# A nanobody against a Thermobacillus NIPSNAP domain

The target is a NIPSNAP domain-containing protein from Thermobacillus, and the sequence used here may be one domain of it.

Target sequence: MFICFAEYRIAEENRERYLELMARLRPSYPMVYLYEGTDQPGLFVEVWEAGTREEAERLRAMRLAPDSPWNPVNRLASGTVRMWMFHSV

The binder is a 126-residue nanobody, numbered sequentially along its chain rather than by an antibody scheme.

Starting sequence: QVQLVESGGGLVQAGGSLRLSCAVSGRSASEYLIGWFRQAPGKEREFVAGILGLLGRTYVADSAKGRFTISRDNAKNSVYLQMDSLKPEDTALYYCAAAGLANAYGYSRPEAYDYWGQGTQVTVSS

The two are predicted to dock like this:
């Protein structure tokens, strides 16, 4: 089991736009889970589940591609969106 | 690489209940999207329910919402379809199937699934 993980901030003035965008994107990406920091409002985490390393690599590559459907999310986030891969232990 | 074996089908009166089991071997069920499909004679396979990945997000077809529940037992590496309030229209051959998580966009389409069981018959009498 693998995950791809991205963490970023969304400024309060962009919060509603961000959540509306995610509501439109997420039905096409059922392997994606979205979280907000319980004690850190505006800090968001994407968790992308993958069964293999190869699947995780493909998902990360697609999420970060120049033509990704997720690029509007990147434009709302503070700073550069990066994504890391992890495996279960 | 992964094998799927269904069980628990049978004959039941309308309004009754059955629990189908999908025994997964070779790999952990949590590494896949596991779906239940059904096929009545002369009809195409139709999606019934699915369970996705380690976190276990579930999907249930509109025709089964409120009546069917999908679950997983990781210790037994098995996926279950609890079917309640059964109707004669639920009569079909029920299949368990597995897809890679990267294909989960297509969770309701049979072509997204690479591994299939042989099926278990459910017959609901009036």
């Amino acid at each position: 089991m693998f995950i791809c993980f991205a963490e970023y901030r969304i400024a309060e003035e962009n919060r509603e736009r961000y959540l509306e965008l995610m509501a439109r994107l997420r039905p096409s990406y059922p392997m994606v889970y979205l979280y907000e920091g319980t004690d850190q409002p505006g800090l968001f985490v994407e968790v992308w589940e993958a069964g293999t390393r190869e699947e995780a690599e493909r998902l990360r590559a697609m999420r970060l591609a120049p033509d990704s459907p997720w690029n509007p999310v990147n434009r709302l986030a503070s700073g550069t969106v990066r994504m890391w891969m992890f495996h279960s232990v | 690489q992964v094998q799927l074996v269904e069980s628990g089908g049978g004959l039941v009166q309308a309004g009754g209940s059955l629990r189908l089991s999908c025994a997964v071997s070779g790999r952990s069920a949590s590494e896949y999207l596991i779906g239940w499909f059904r096929q009545a004679p002369g009809k195409e396979r139709e999606f019934v329910a699915g369970i996705l990945g380690l976190l276990g997000r579930t999907y249930v077809a509109d025709s089964a919402k409120g009546r069917f529940t999908i679950s997983r037992d990781n210790a037994k590496n098995s996926v279950y379809l609890q079917m309640d309030s059964l109707k004669p229209e639920d009569t079909a051959l029920y299949y368990c199937a597995a897809a890679g998580l990267a294909n989960a966009y297509g969770y309701s389409r049979p072509e997204a699934y690479d591994y299939w069981g042989q099926g278990t018959q459910v017959t609901v009498s009036s």

The site on the target spans helical residues 26–28, Glu55, Arg58 and Leu59, strand residues Val32, Tyr33, Glu49 and Ala50, and loop residues Met1, Pro30, Met31, Gly51 and Thr52.

All structures and binding outcomes here are computed predictions, not measurements. Each round alters the incumbent, the best design so far. The starting design has no reliably predicted binding position.

## CDR2, CDR3 and the target's strands

Round 1. The A99I mutant looks like an improvement in predicted binding and becomes the incumbent. Ile99, in CDR3, makes no lasting contact with the target, so contacts do not explain the gain. Its larger, branched side chain may support the loop from within.

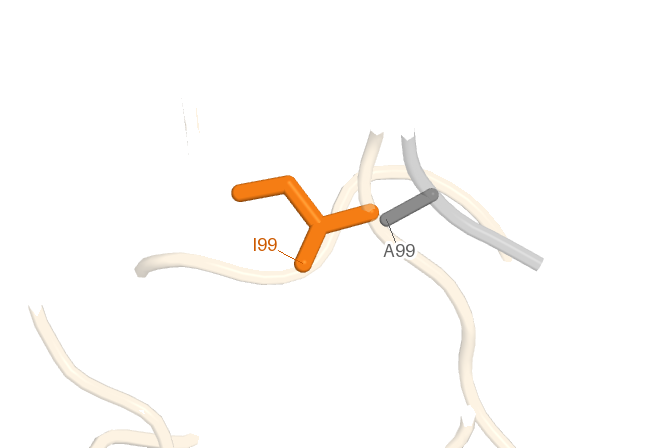
A99I, with no target residue near enough to draw; close-ups show old side chains in gray, new ones in orange and target residues in blue. Only one of the repeated predictions is pictured each time, with dashes for its possible hydrogen bonds; some don't hold up in repeat predictions, and the text doesn't count them.

Round 2. I'd call L54T+R57Q a loser for predicted binding, and the incumbent stays. In CDR2, Leu54 rests against target Met1 and hydrogen-bonds through its backbone to target Glu49. Binder Arg57, despite lying near the target's positive Arg26, hydrogen-bonds to the target backbone at Pro30 and Val32 and also engages Tyr33. The variant has no dependable placement. Glutamine may lack arginine's reach, but either replacement could be responsible.

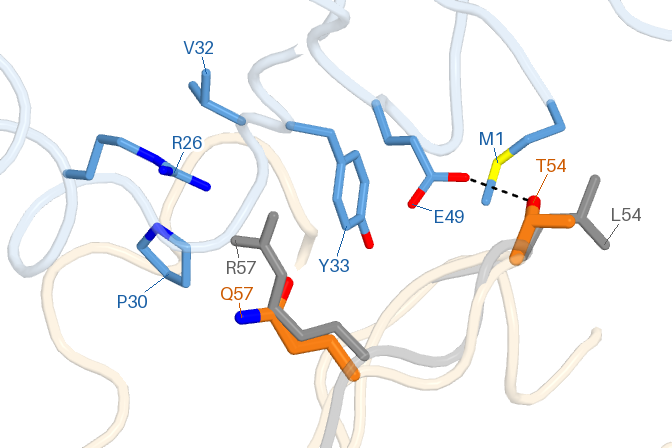
L54T+R57Q with target Met1, Arg26, Pro30, Val32, Tyr33 and Glu49.

Round 3. L54Q+L101I leaves the nanobody a stronger predicted binder, and both replacements are kept. Gln54 preserves leucine's contacts. In CDR3, Ile101 still meets target Glu49 and Ala50 but trades Met1 for Met31, while binder Leu55 picks up Met1. Both methionines now have an aliphatic partner, a plausible benefit, though the credit belongs to the pair.

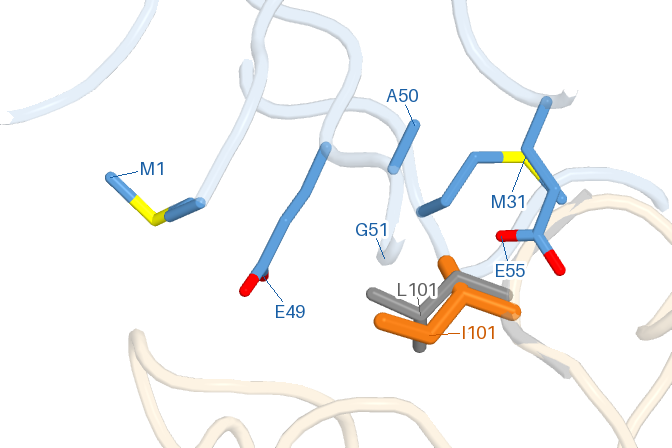
L101I with target Met1, Met31, Glu49, Ala50, Gly51 and Glu55.

Round 4. In the model, L55I renders the binder less sticky toward the target and is dropped. Leu55, in CDR2, lies against target Met1, Tyr33 and Glu49, with a backbone hydrogen bond to Glu49. Isoleucine keeps all of this except Met1. Branching nearer the backbone may fit this surface less well.

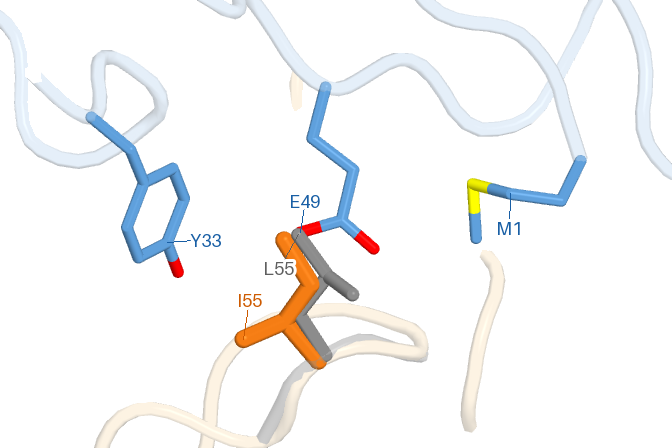
L55I with target Met1, Tyr33 and Glu49.

Round 5. The L55E mutant looks like a large step backward in predicted binding and is discarded. The model can no longer place the binder with confidence. Glutamate would replace leucine's nonpolar contacts with a negative charge beside target Glu49, probably incurring both repulsion and the cost of shedding water.

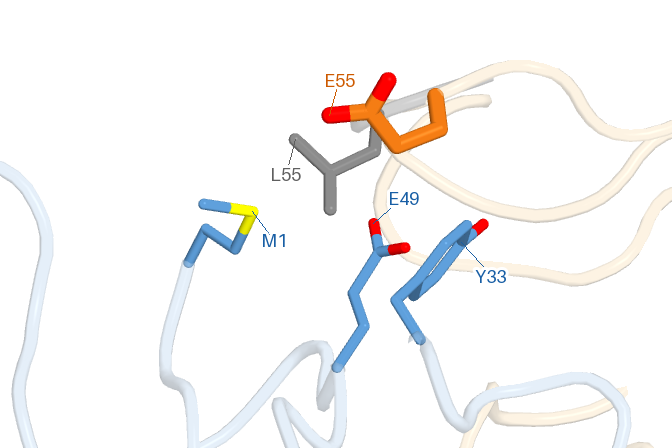
L55E with target Met1, Tyr33 and Glu49.

## The loops, from the target's strands to its helices

Round 6. I'd call G53Y+N103Y a heavy loser for predicted binding, so neither is kept. Gly53 in CDR2 only grazes target Glu49, while Asn103 in CDR3 hydrogen-bonds to target Arg58. With two tyrosines, no reliable complex emerges. Crowding at the glycine or loss of the hydrogen bond could each account for that.

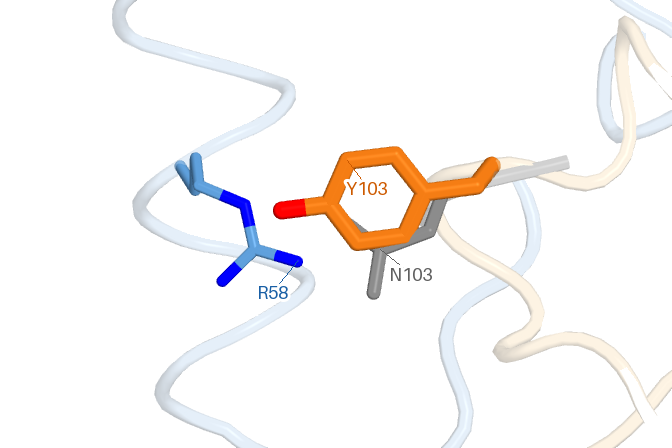
N103Y, overlaid on the earlier design's pose, with target Arg58.

Round 7. Q54F+I101N leaves the nanobody a far weaker predicted binder, and the incumbent stands. The binding position becomes uncertain. Phenylalanine brings a rigid ring to where Gln54 meets target Met1, and asparagine puts a polar amide where Ile101 covers target Met31 and Ala50. Either could spoil the fit.

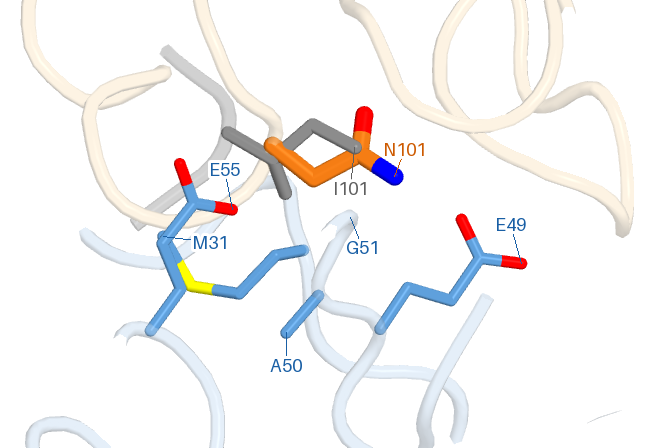
I101N with target Met31, Glu49, Ala50, Gly51 and Glu55.

Round 8. A102Y+Y105L is predicted to make the binder much less sticky and is set aside. In CDR3, Ala102 nestles against target Glu55 and Leu59, and Tyr105 leans on target Tyr29. The variant finds no convincing placement. A ring may not fit where a methyl group meets the helix, although this pair cannot isolate that effect.

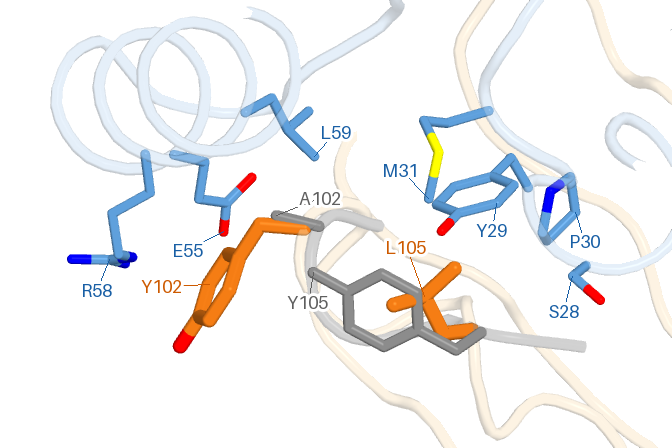
A102Y+Y105L with target Ser28, Tyr29, Pro30, Met31, Glu55, Arg58 and Leu59.

Round 9. The Y105V mutant looks like an improvement in modelled binding and takes over as incumbent. Valine still touches target Tyr29, so that contact needs no ring. Binder Ile101 gains a backbone hydrogen bond to target Glu55, and binder Tyr107 reaches target Pro30, while binder Glu31 loses target Gly51. The smaller residue may let CDR3 settle better. It also casts more suspicion on A102Y in round 8, though leucine is not valine.

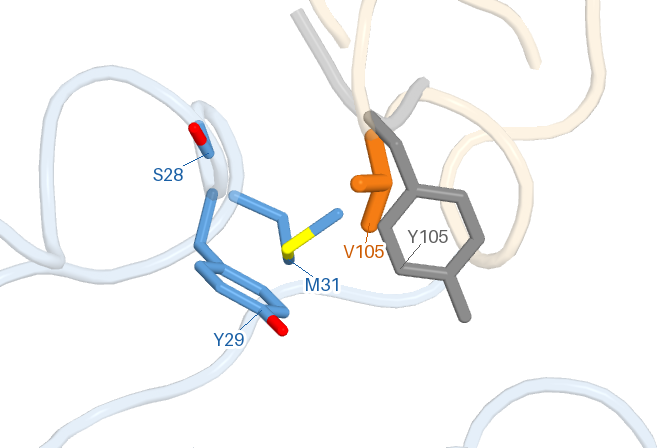
Y105V with target Ser28, Tyr29 and Met31.

Round 10. I'd call L55I+Y107A a clear loser, with predicted binding falling sharply, and it is rejected. No trustworthy complex remains. Isoleucine at binder position 55 was already unfavorable alone, and alanine removes the CDR3 ring resting on target Pro30. The two costs may add up.

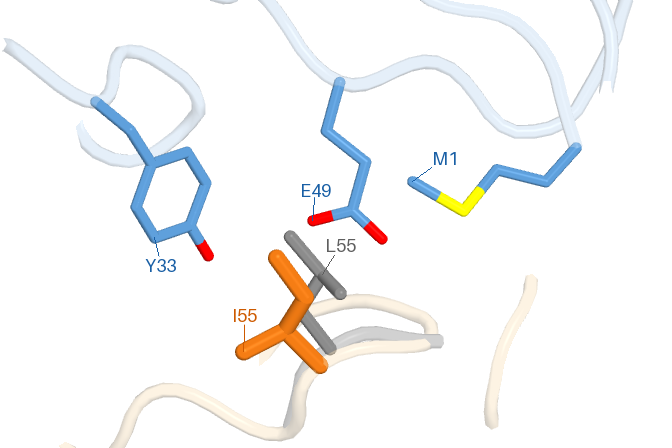
L55I with target Met1, Tyr33 and Glu49.

## The interface and its margins

Round 11. Y32L+G100P leaves the nanobody a stronger predicted binder, and both are carried forward. Position 32 in CDR1 has no persistent target contact either way, and position 100 in CDR3 merely brushes target Glu55. The changes appear elsewhere: binder Arg27 forms a salt bridge with target Glu55, and binder Glu31 and Ala104 meet target Gly51 and Pro30, respectively. Meanwhile binder Leu55 loses target Met1, and binder Ile101 loses target Ala50 and its hydrogen bond to Glu55. Proline may stiffen CDR3 usefully, but its share cannot be separated from leucine's.

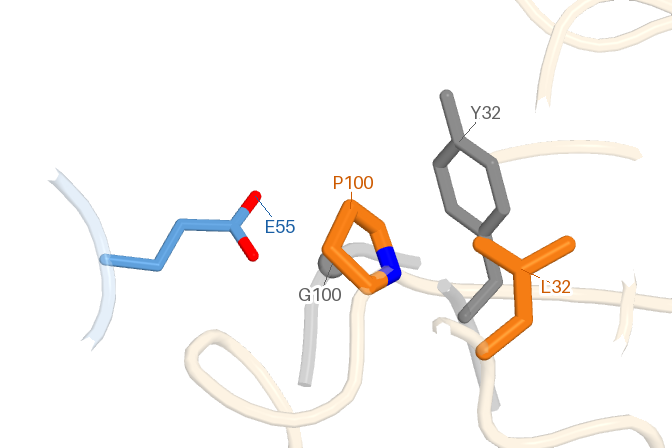
Y32L+G100P with target Glu55.

Round 12. Computationally, L52G renders the binder about as sticky as before, so the incumbent keeps leucine. Leu52 in CDR2 sits against target Pro30, whereas glycine only skims target Tyr33. Binder Ile101 picks up target Pro30, and binder Ala102 picks up target Ala50. These gains may offset the losses: binder Leu55 and Ile101 each give up an interaction with target Glu49, and binder Arg57 its hydrogen bond to target Pro30.

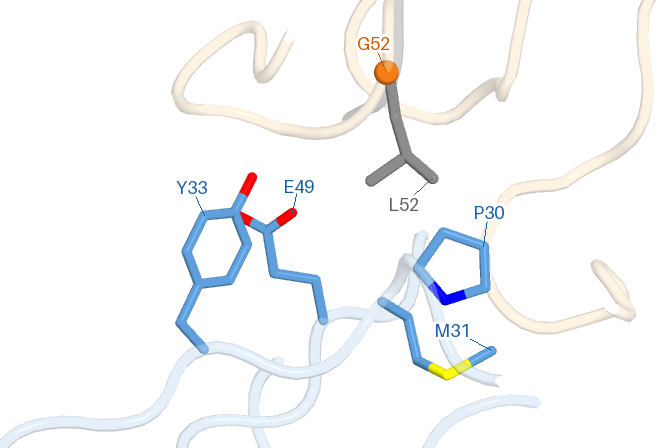
L52G with target Pro30, Met31, Tyr33 and Glu49.

Round 13. The N103V+A104Q mutant looks like a major step backward in predicted binding and goes no further. Its placement on the target is unresolved. Valine's side chain cannot reproduce Asn103's hydrogen bond to target Arg58, and glutamine may be too large where Ala104 meets target Pro30.

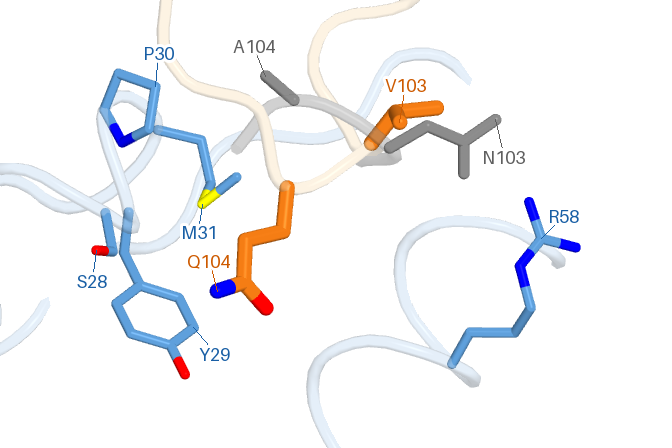
N103V+A104Q with target Ser28, Tyr29, Pro30, Met31 and Arg58.

Round 14. I'd call L55R+I101R a loser by a wide predicted margin, and the incumbent remains. Binder Leu55 and Ile101 both touch target Glu49, so positive charges might seem attractive, yet the model settles on no credible complex. These residues also cover target Tyr33 and Met31, respectively, which probably prefer compact nonpolar partners.

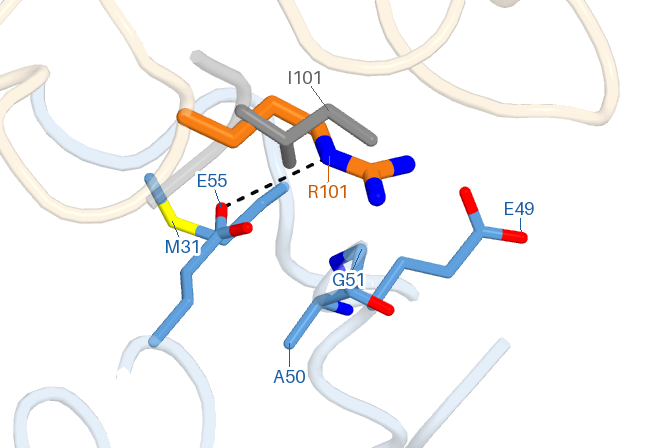
I101R with target Met31, Glu49, Ala50, Gly51 and Glu55.

Round 15. Y59E+P110A leaves the nanobody a stronger predicted binder and becomes the incumbent. Tyr59 in CDR2 has only a glancing contact with target Pro30, and glutamate has no stable one. Position 110 in CDR3 has none before or after. Binder Leu55, Ile101 and Tyr107 regain target Met1, Ala50 and Pro30, respectively, while binder Gly106 loses a backbone hydrogen bond with target Ser28. The benefit seems indirect, perhaps through loop shape.

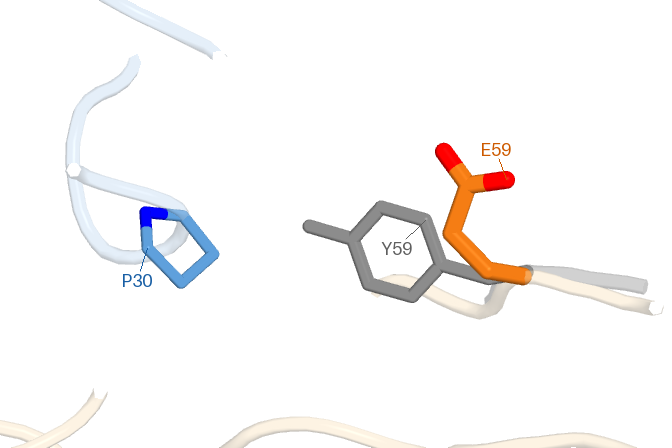
Y59E with target Pro30.

## Around target Met1, Pro30 and Glu49

Round 16. Q54L+P100G is expected to make the binder much less sticky and is not adopted. Both restored starting residues keep their predecessors' contacts, but binder Leu55 loses its packing with target Met1 and Glu49, and binder Ala104 loses target Pro30. New contacts from binder Arg57 to target Pro30 and binder Val105 to target Tyr29 apparently do not compensate. Greater loop flexibility is one possible cause.

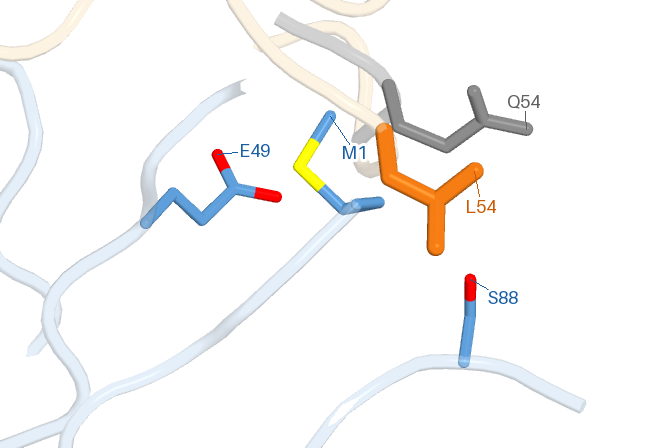
Q54L with target Met1, Glu49 and Ser88.

Round 17. The L55Y mutant looks like a step backward in predicted binding, so leucine stays. Tyrosine only grazes target Tyr33 and Glu49, giving up Met1 and the backbone hydrogen bond. Binder Leu52 and Ile101 also lose target Met31 and Ala50, respectively. As with the other replacements here, leucine's particular shape seems hard to imitate.

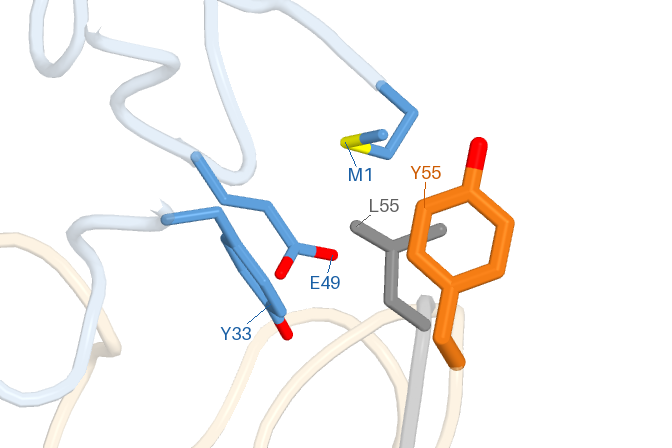
L55Y with target Met1, Tyr33 and Glu49.

Round 18. I'd call Y107I a loser for modelled binding, and tyrosine is retained. Isoleucine still reaches target Pro30, but binder Leu52 loses target Met31, and binder Leu55 loses target Met1 and Tyr33. Aromatic rings stack well on proline, and this one may help orient the whole binder.

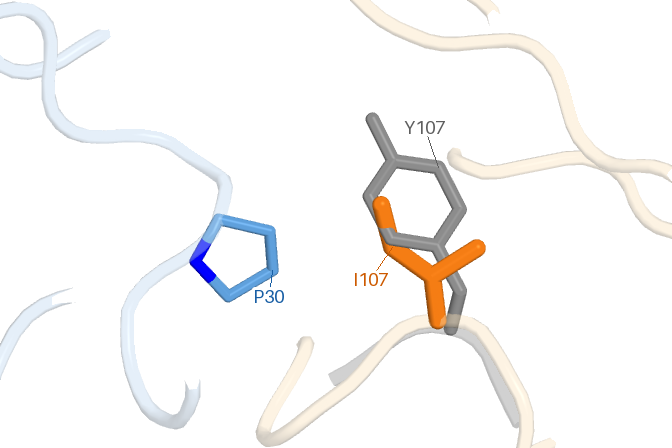
Y107I with target Pro30.

Round 19. Q54R+I101L leaves the nanobody a far weaker predicted binder and is declined. Arg54 keeps glutamine's contacts, while Leu101 holds target Glu49 and Ala50 but misses Met31. Binder Leu52 also loses target Met31, and binder Leu55 loses target Met1 and its hydrogen bond to Glu49. Leucine at 101 has now missed Met31 in two settings, although arginine may share responsibility for the drop.

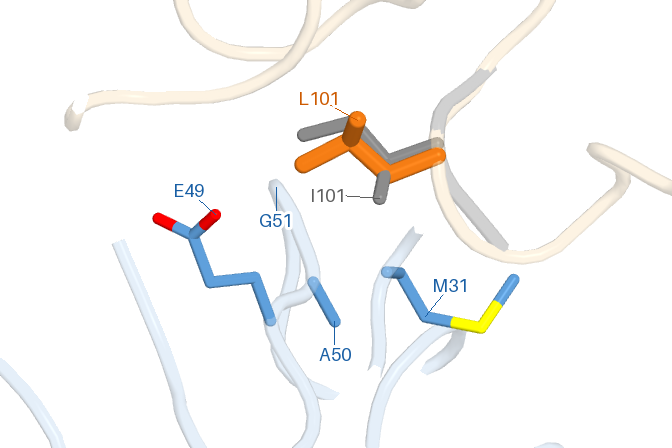
I101L with target Met31, Glu49, Ala50 and Gly51.

## The whole interface

The best design is the incumbent from round 15, carrying Y32L+L54Q+Y59E+A99I+G100P+L101I+Y105V+P110A. Its predicted binding is far better than the starting design's, and its interface is modelled with confidence.

Final sequence: QVQLVESGGGLVQAGGSLRLSCAVSGRSASELLIGWFRQAPGKEREFVAGILGQLGRTEVADSAKGRFTISRDNAKNSVYLQMDSLKPEDTALYYCAAIPIANAVGYSRAEAYDYWGQGTQVTVSS

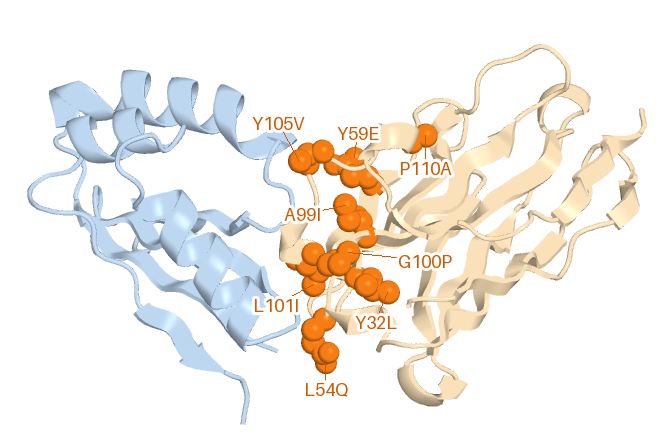
The final complex, with the target in pale blue, the binder in pale orange and side chains that differ from the start as orange spheres.

The predictions favor aliphatic binder residues across target Met1, Met31, Tyr33, Glu49 and Ala50: leucine at 55 and, on evidence from paired replacements, isoleucine at 101. Binder Gln54 and Leu55 hydrogen-bond to target Glu49 through their backbones. Around this core, the favored design uses Arg57 for the target backbone, Asn103 for target Arg58 and Arg27 for target Glu55, though none is tested alone.

Target Pro30 appears to prefer a ring at binder position 107, while binder Leu52 beside it is dispensable. The models also favor small residues at binder positions 53, 102 and 104 and proline at 100, all judged from pairs, along with isoleucine over alanine at 99 and valine over tyrosine at 105. They argue against charge or altered shape at binder position 55, polar side chains at 101, and added bulk where the loops already lie close to the target.